# Nanobody variants against a Peronosporaceae GST N-terminal domain-containing protein

Target sequence, possibly a single domain of the protein: MSTPAPLPQLYIYDHCPFCCRARVALGLKQVKYDVLFLANHDEATPIALVGSKQAPILVPVGEKPFPESWDIVSYVDTHYGGAPILKEASGREDLGKWIDTAMPLLVTLYLPRFHAAPLPEFTLRESRDYFKAKKEKSFGSFSDNIAKSPELVAQVNQLLLQLEPMLHSNHSVNAELSYDDLDLFGRLRGLTLVKGVEWPAKVRAFLEFFSEAGDVPLYDNVVKI

Starting nanobody, numbered sequentially along the chain: EVQLVESGGGLVQPGGSLRLSCAASGFRFGAPYMSWVRQAPGKGLEWVATINQYGTKEDYVDSVQGRFTISRDNAKKSLYLQMNSLRAEDTAVYYCARVSEDIPNTPDPVDKRGQGTLVTVSS

Co-folded model of the target and the binder:
């Protein structure tokens, strides 16, 4: 009687940009692992694992669980799949300024849509209510933010046009694969839930590349709002 | 092992300046946001400043805005706090801190901090 060999376990929310970094790193290194979706309101499970309510959490085989997506990416890159493949984040000022300008708009657009989407972390009503209550305190009414969407989408479309020439290739921010790729992918993925976003070809190709590499589906098959 | 080591504290007169440094090791320094936090005698921790991984966005508590400047050098794995126009109320132990990734929760939960460096502002 054979028992399946244990695998590393990754505890995540599907929507979470930080969780996307970890998933893409594991995919790029061709690691076999178990994905475990947390209910969004579940405090007990992450607290038992790492002492706080966080995601992602990696549990390597035979090792203690640990959180923080960049620590997980570094661990994955150095401990699996041979030699490390990820260069350090570039420190590019143009990318940093773009992110600083874009993120308030992106968050406003995608948080209400994460709440509405059929995601595994929101299977239970308690999880939807928990997420809404928590996020609305910091980011405003979800219904108001959806109502603002046409003007925010117009601004995002202009920002995406600016982003396109900043990408080195259809599959990289910089000349070499780096932390910037995982960072940008995680920040942009949720925008695929948003109606009216116009993806420049290079940006869309970038998203598709890392979606495939990490086995992290884009939201193309979810009804956009 | 994540390590953060602060230096540059000392005794300074009101109106003076100090520059704090933080040497980081055991993690990819250029990836996370970094912060300075401080603890005045008999008080809790107070957030002072945060800088993103690119050095393009800096946030400050109101009481230090315009007087303190946070900066980072990712090649040297170092974080800095330039403190000008120091006041007695700036007296505290200052800690370099790595920001936790609870992104919807602001401000500035920290996951690791160093042992601190004492700044005393006294005439």
């Amino acid at each position: 009687m054979s028992t399946p060999a244990p695998l590393p376990q990754l505890y995540i929310y599907d929507h979470c940009p930080f969780c996307c970094r970890a998933r893409v790193a594991l995919g790029l290194k061709q690691v076999k692992y178990d994905v475990l979706f947390l209910a969004n309101h579940d405090e007990a499970t992450p607290i038992a694992l790492v002492g706080s309510k966080q995601a992602p959490i990696l549990v390597p085989v035979g090792e203690k669980p640990f959180p923080e997506s960049w620590d997980i990416v570094s661990y994955v890159d150095t401990h699996y799949g041979g030699a490390p493949i990820l260069k350090e984040a570039s420190g590019r000022e143009d990318l940093g300024k773009w992110i600083d300008t874009a993120m308030p708009l992106l968050v406003t657009l995608y948080l209400p849509r994460f709440h509405a989407a059929p995601l595994p972390e929101f299977t239970l009503r308690e999880s939807r209510d928990y997420f809404k209550a928590k996020k609305e305190k910091s980011f405003g009414s979800f219904s108001d933010n959806i109502a603002k969407s046409p003007e925010l989408v117009a601004q995002v479309n202009q920002l995406l046009l600016q982003l396109e020439p900043m990408l080195h290739s259809n599959h990289s921010v910089n000349a070499e694969l780096s932390y910037d790729d995982l960072d940008l992918f995680g920040r942009l993925r949720g925008l695929t839930l948003v109606k009216g976003v116009e993806w420049p070809a290079k940006v869309r190709a970038f998203l598709e590349f890392f979606s495939e590499a990490g086995d992290v589906p884009l939201y193309d098959n979810v009804v956009k709002i | 092992e994540v390590q953060l080591v602060e230096s540059g504290g000392g005794l300074v007169q009101p109106g003076g300046s100090l520059r704090l440094s933080c040497a980081a090791s055991g993690f990819r320094f250029g990836a996370p946001y970094m912060s300075w936090v401080r603890q005045a005698p008999g008080k809790g921790l107070e957030w002072v400043a945060t800088i993103n991984q690119y050095g393009t966005k800096e946030d400050y508590v109101d009481s230090v805005q315009g007087r303190f400047t946070i900066s980072r050098d990712n090649a040297k794995k170092s974080l800095y706090l330039q403190m000008n126009s120091l006041r007695a109320e700036d007296t505290a132990v200052y800690y370099c801190a790595r920001v936790s990734e609870d992104i919807p929760n602001t401000p500035d939960p920290v996951d690791k901090r160093g042992q601190g460096t004492l700044v005393t502002v006294s005439s």

Nothing was measured experimentally: all structures and effects on binding were predicted by a model.

## Round 1: P32F

The P32F mutation appeared to help predicted binding greatly. Pro32, in the binder's CDR1, had only grazed target Trp70, whereas phenylalanine rested against it. The larger aromatic side chain probably covered nonpolar surface that proline could hardly reach. This variant became the incumbent, the design on which the next mutation was made.

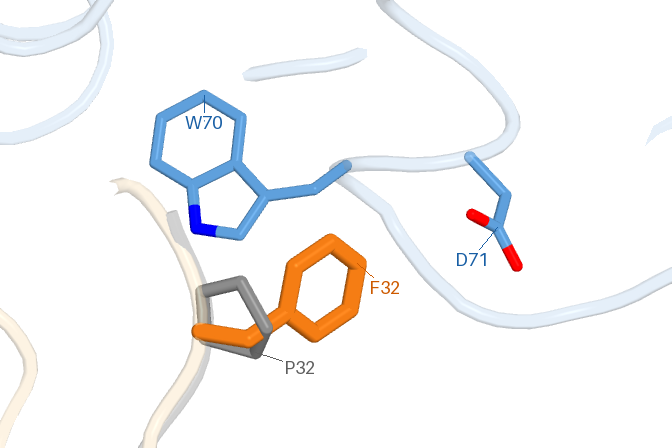
P32F beside target Trp70 and Asp71, with the old side chain gray, the new one orange and target residues blue. Each close-up shows one of several predicted models, with close polar atoms joined by dashes; some don't hold up in repeat predictions, and the text doesn't count them.

## Round 2: S100R

S100R left the binder's predicted hold about as it was. Ser100 in CDR3 had hydrogen-bonded to target Gln54 and Glu68. Arginine kept the bond to Gln54 and lay against that residue, but gave up Glu68, perhaps an even trade. The incumbent stayed.

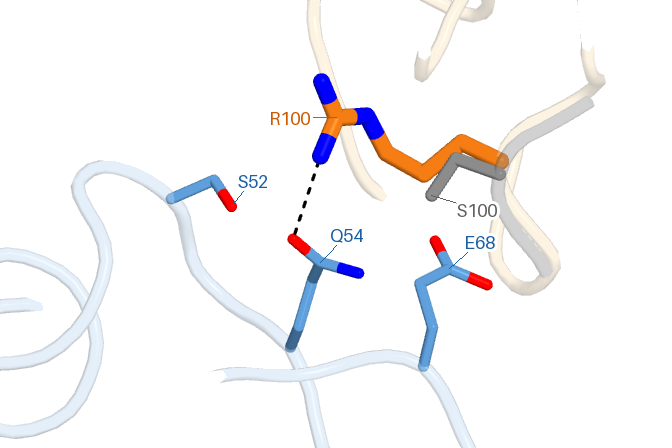
S100R with target Ser52, Gln54 and Glu68.

## Round 3: R28W+R98K

Following R28W+R98K, the nanobody was expected to bind far less tightly. In CDR1, Trp28 added contacts with target Ser74, Leu86 and Lys87 but forfeited the arginine's salt bridge to Glu88. In CDR3, Lys98 preserved the bridge to target Asp71. Elsewhere, binder Thr56, Ser100 and Asp111 lost contacts. Neither mutation could be blamed alone, and both were dropped.

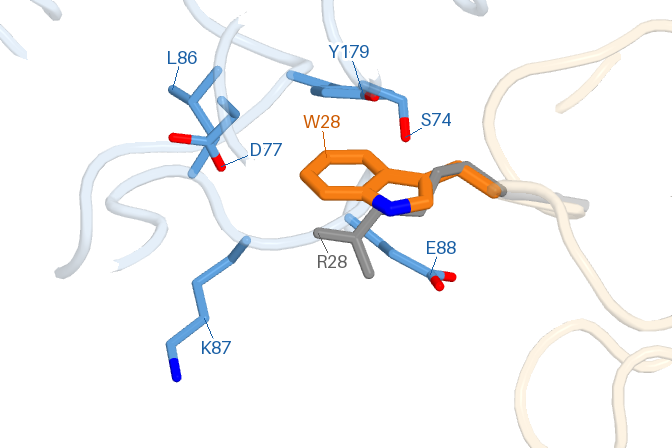
R28W among target residues including Ser74, Leu86, Lys87, Glu88 and Tyr179.

## Round 4: E101W

The computed outcome of E101W was a much less stable complex. Glu101 in CDR3 had formed a salt bridge with target Arg21 and hydrogen bonds with Ser69 and, through its own backbone, Glu68. Tryptophan retained only the contact with target Phe18, suggesting that bulk could not replace charge and polar bonding here. The incumbent kept Glu101.

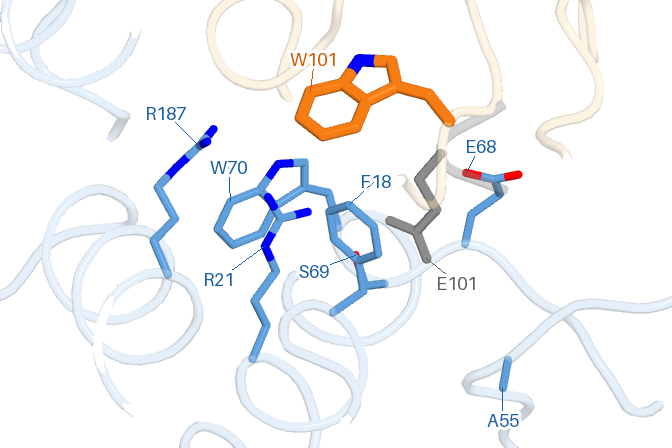
E101W with target residues including Phe18, Arg21, Glu68 and Ser69.

## Round 5: Q53H

Q53H produced far looser predicted binding than the incumbent's. Gln53 in CDR2 had merely brushed target Asp183 and Arg187. Histidine gained a hydrogen bond to Asp183, while binder Thr56 and Asp102 lost touch with target Lys97 and Gln54, respectively. These small changes did not readily explain so large a penalty. Gln53 was retained.

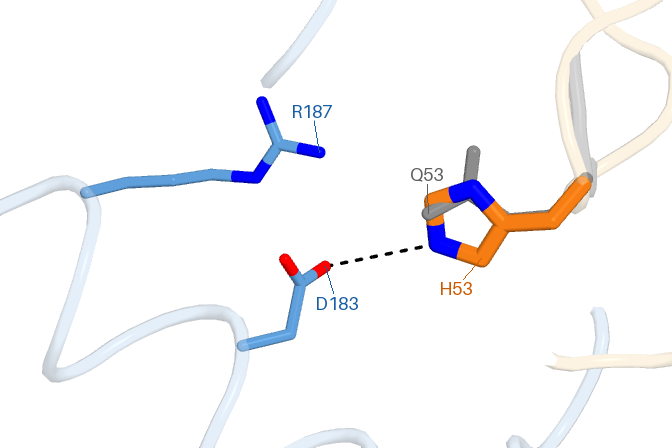
Q53H beside target Asp183 and Arg187.

## Round 6: Y54F

Under Y54F, the modelled affinity fell sharply. Tyr54 in CDR2 had nestled against target Gly91, Leu95, Gly96 and Ile99 while hydrogen-bonding to Asp183. Phenylalanine, lacking the hydroxyl, lost that bond and settled against Ala89 and Gly91.

The binder also shifted, breaking the hydrogen bonds from its Ala31 backbone to target Trp70 and from its Asn52 to target Asp100. The hydroxyl therefore seemed to help hold the wider interface in register. The mutation was discarded.

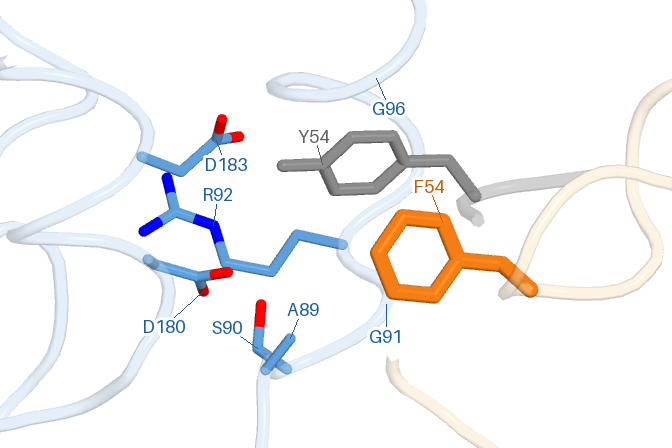
Y54F with target residues including Ala89, Gly91, Gly96 and Asp183.

## Round 7: E101F

The E101F mutation appeared to hurt predicted binding badly. Like tryptophan, phenylalanine met target Phe18 but surrendered the polar interactions with Arg21, Glu68 and Ser69. The similar result with a smaller ring pointed to the missing carboxylate as the likely cause. The incumbent stood.

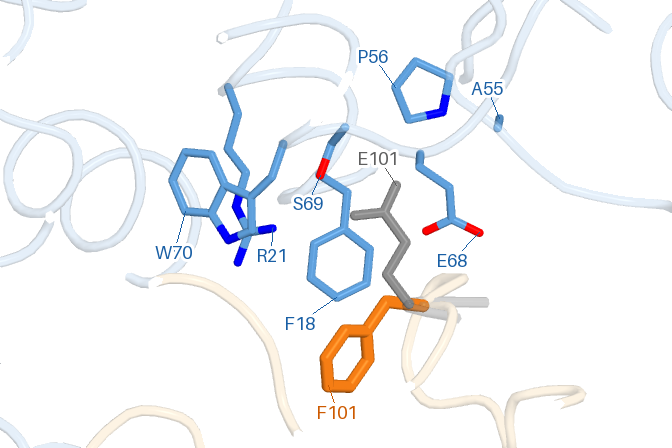
E101F near target residues including Phe18, Arg21, Glu68 and Ser69.

## Round 8: P109G

P109G left the binder's computed hold tighter than the incumbent's. Neither residue at this CDR3 position made lasting contact with the target, but contacts changed along the loop. Binder Glu101 gained a salt bridge to target Arg187, although it also approached the like-charged Asp183, and binder Asp102 came against target Phe18. Hydrogen bonds from binder Ser100 and the Glu101 backbone were lost.

Glycine allows backbone conformations that proline forbids, which may have let the loop seat more favorably. This variant became the incumbent.

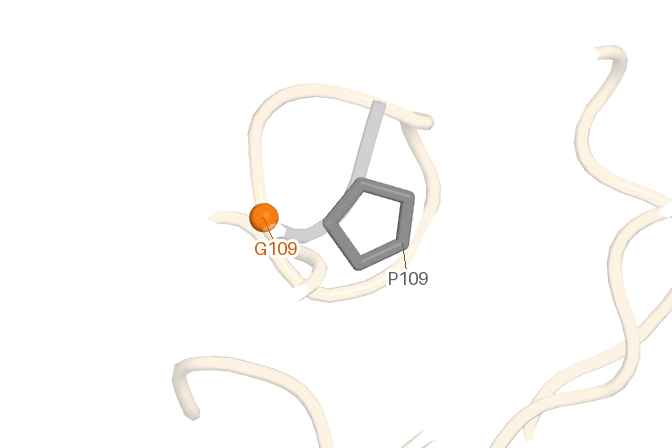
P109G, with no target residue near enough to be drawn.

## Round 9: R28Y+D111Y

Following R28Y+D111Y, binding was predicted to be much weaker. Binder Tyr28 still lay against target Glu88 and Tyr179, but without the salt bridge. In CDR3, Tyr111 replaced an acid near target Glu68 with a neutral ring in contact with it. Any relief of repulsion was apparently outweighed, though the pairing concealed which mutation was responsible. Neither was kept.

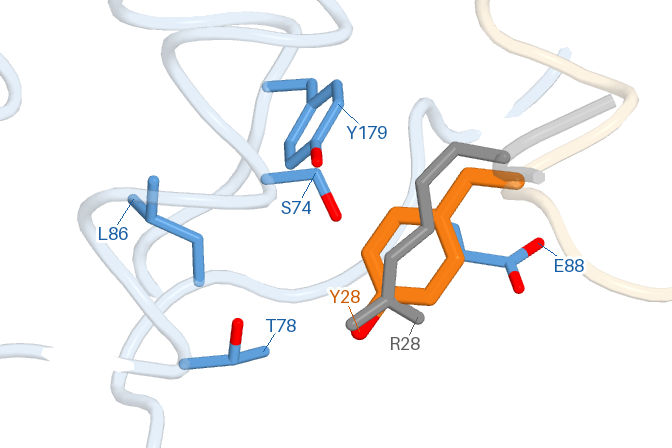
R28Y with target residues including Ser74, Glu88 and Tyr179.

## Round 10: D102N

The modelled outcome of D102N was a complex of about the same stability. Aspartate and asparagine at this CDR3 position both touched target Phe18, suggesting that the contact did not depend on charge. Binder Asp111 also came near the like-charged target Asp71. The incumbent was retained.

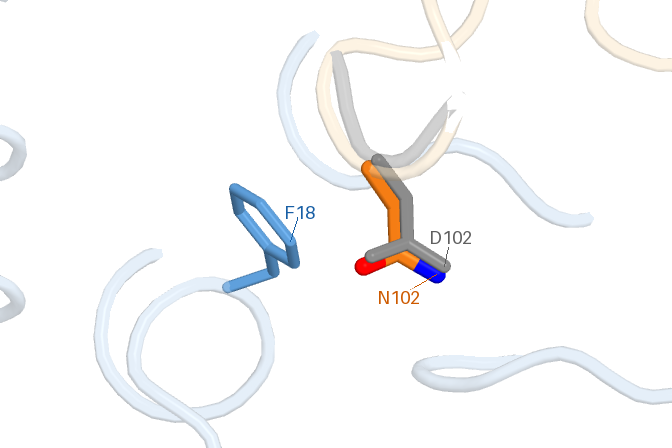
D102N beside target Phe18.

## Round 11: Q53R+T56Q

Q53R+T56Q, both in CDR2, produced far looser computed binding than the incumbent's. Binder Arg53 formed a salt bridge with target Asp183 but brought positive charge close to Arg21 and Arg187. Binder Gln56 hydrogen-bonded to the target backbone at Glu93 and Lys97, giving up threonine's bonds to Asp100 and the Gly96 backbone. Repulsion, a poorer fit on the helix, or both could have been responsible. The pair was set aside.

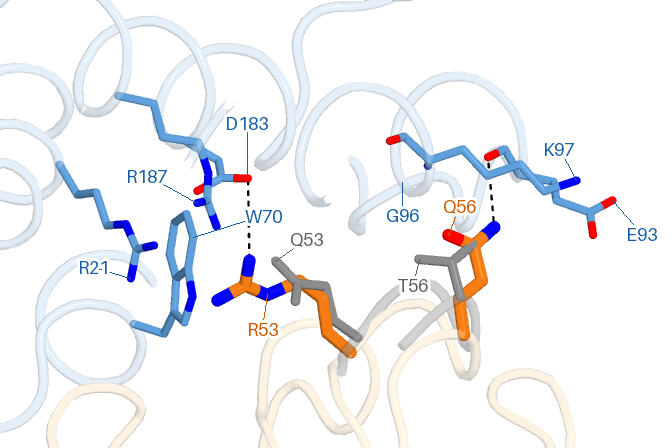
Q53R+T56Q with target residues including Arg21, Glu93, Gly96, Lys97, Asp183 and Arg187.

## Round 12: R98N

Under R98N, predicted affinity dropped steeply. Binder Arg98 had formed a salt bridge with target Asp71, which a short, neutral asparagine could not reproduce. That loss was a plausible cause, but the variant could not be placed reliably on the target, so its contacts remained uncertain. Arg98 stayed.

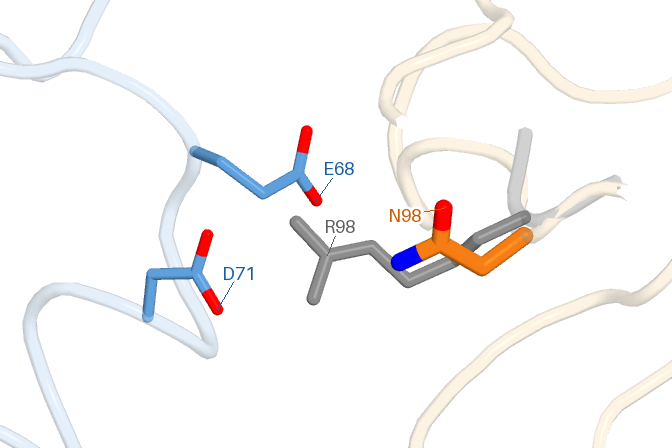
R98N laid onto the earlier design's pose, with target Glu68 and Asp71.

## Round 13: R28P+S100R

The R28P+S100R pair appeared to help predicted binding. Binder Pro28 sat against target Ser74 and Tyr179, and although its predecessor's salt bridge to target Glu88 disappeared, Lys77 of the binder's framework took over that partner. Binder Arg100 lay against target Gln54, whereas serine had by then only skimmed Glu68.

S100R alone had made little difference, hinting that proline supplied the gain, but that comparison preceded P109G in the same loop as Arg100. Both mutations entered the incumbent.

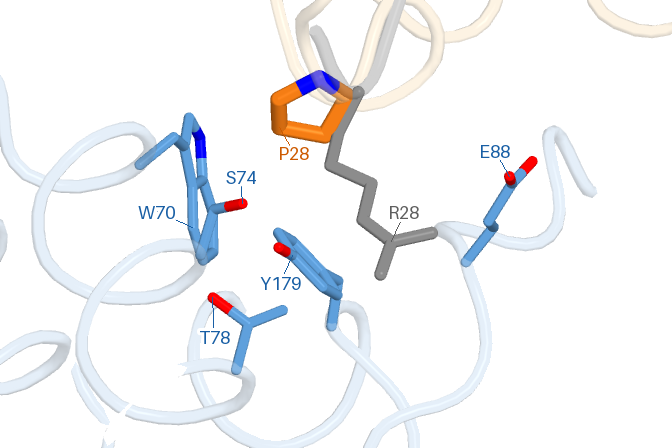
R28P with target residues including Ser74, Glu88 and Tyr179.

## Round 14: T56H

T56H left the binder's predicted grip looser. Histidine maintained contact with Glu93, Gly96 and Lys97 on the target helix but lost threonine's hydrogen bond to target Asp100. Binder Tyr54 and Lys57 also parted from target Leu95 and Asp100, respectively. A compact side chain with a hydroxyl seemed to suit this surface better, and Thr56 remained.

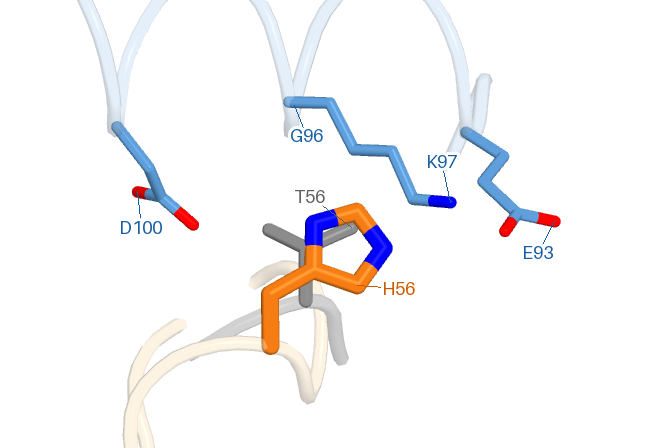
T56H with target Glu93, Gly96, Lys97 and Asp100.

## Round 15: E101R

Following E101R, the nanobody was expected to bind much more weakly. Arginine still touched target Phe18, but the salt bridges to target Arg21 and Arg187 vanished, and a like charge now faced Arg21. Binder Lys57 and Asp102 also lost contacts. Together with the aromatic substitutions, this suggested a site that favored an acid. The mutation was rejected.

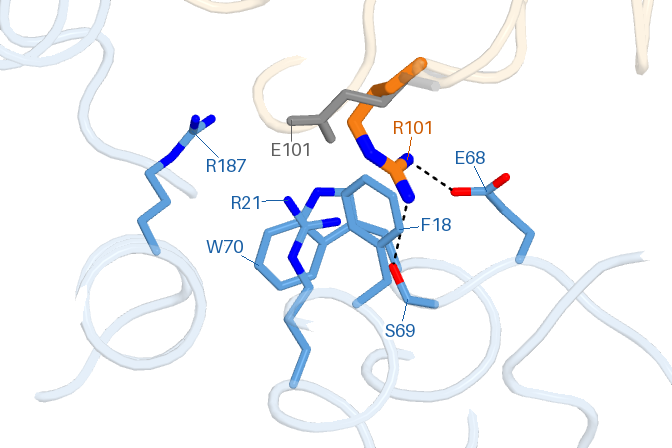
E101R with target residues including Phe18, Arg21 and Arg187.

## The design with R28P+P32F+S100R+P109G

The last incumbent ranked highest in the series. It was predicted to bind far better than the starting nanobody, with a confidently modelled interface.

Its sequence was: EVQLVESGGGLVQPGGSLRLSCAASGFPFGAFYMSWVRQAPGKGLEWVATINQYGTKEDYVDSVQGRFTISRDNAKKSLYLQMNSLRAEDTAVYYCARVREDIPNTPDGVDKRGQGTLVTVSS

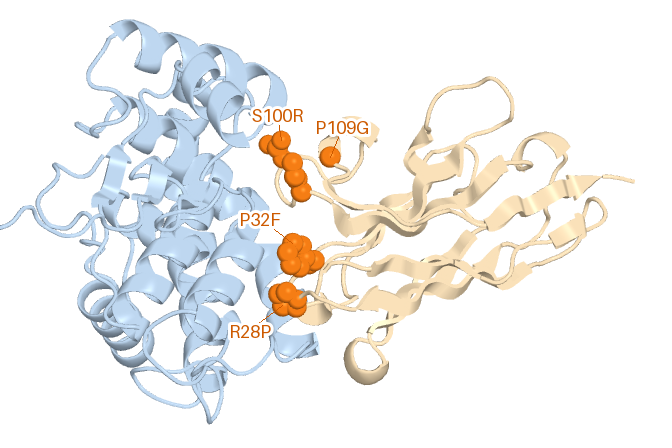
The whole final complex, with the target pale blue, the binder pale orange and side chains that differ from the start as orange spheres.

## What the predictions favored

The predictions favored aromatic contact supported by well-placed polar groups. In the binder, this meant phenylalanine at 32 against target Trp70, tyrosine at 54 bonded to target Asp183, and a compact threonine at 56 bonded to target Asp100. Complementary charges completed the pattern, with binder Glu101 facing target Arg21 and Arg187, and binder Arg98 facing target Asp71.

Glycine was preferred to proline at binder position 109, even without steady target contact. Pro28 was favored alongside Arg100, with binder Lys77 pairing with target Glu88, while binder position 102 accepted either an acid or its amide.

The binder changes to avoid, on these predictions, were removing the Tyr54 hydroxyl, neutralizing position 98, placing an aromatic or basic residue at 101, and introducing histidine at 53 or 56. Aromatics at 28 and the mutations R98K, D111Y, Q53R and T56Q were tried only in pairs that fared poorly, so their individual costs remained unresolved.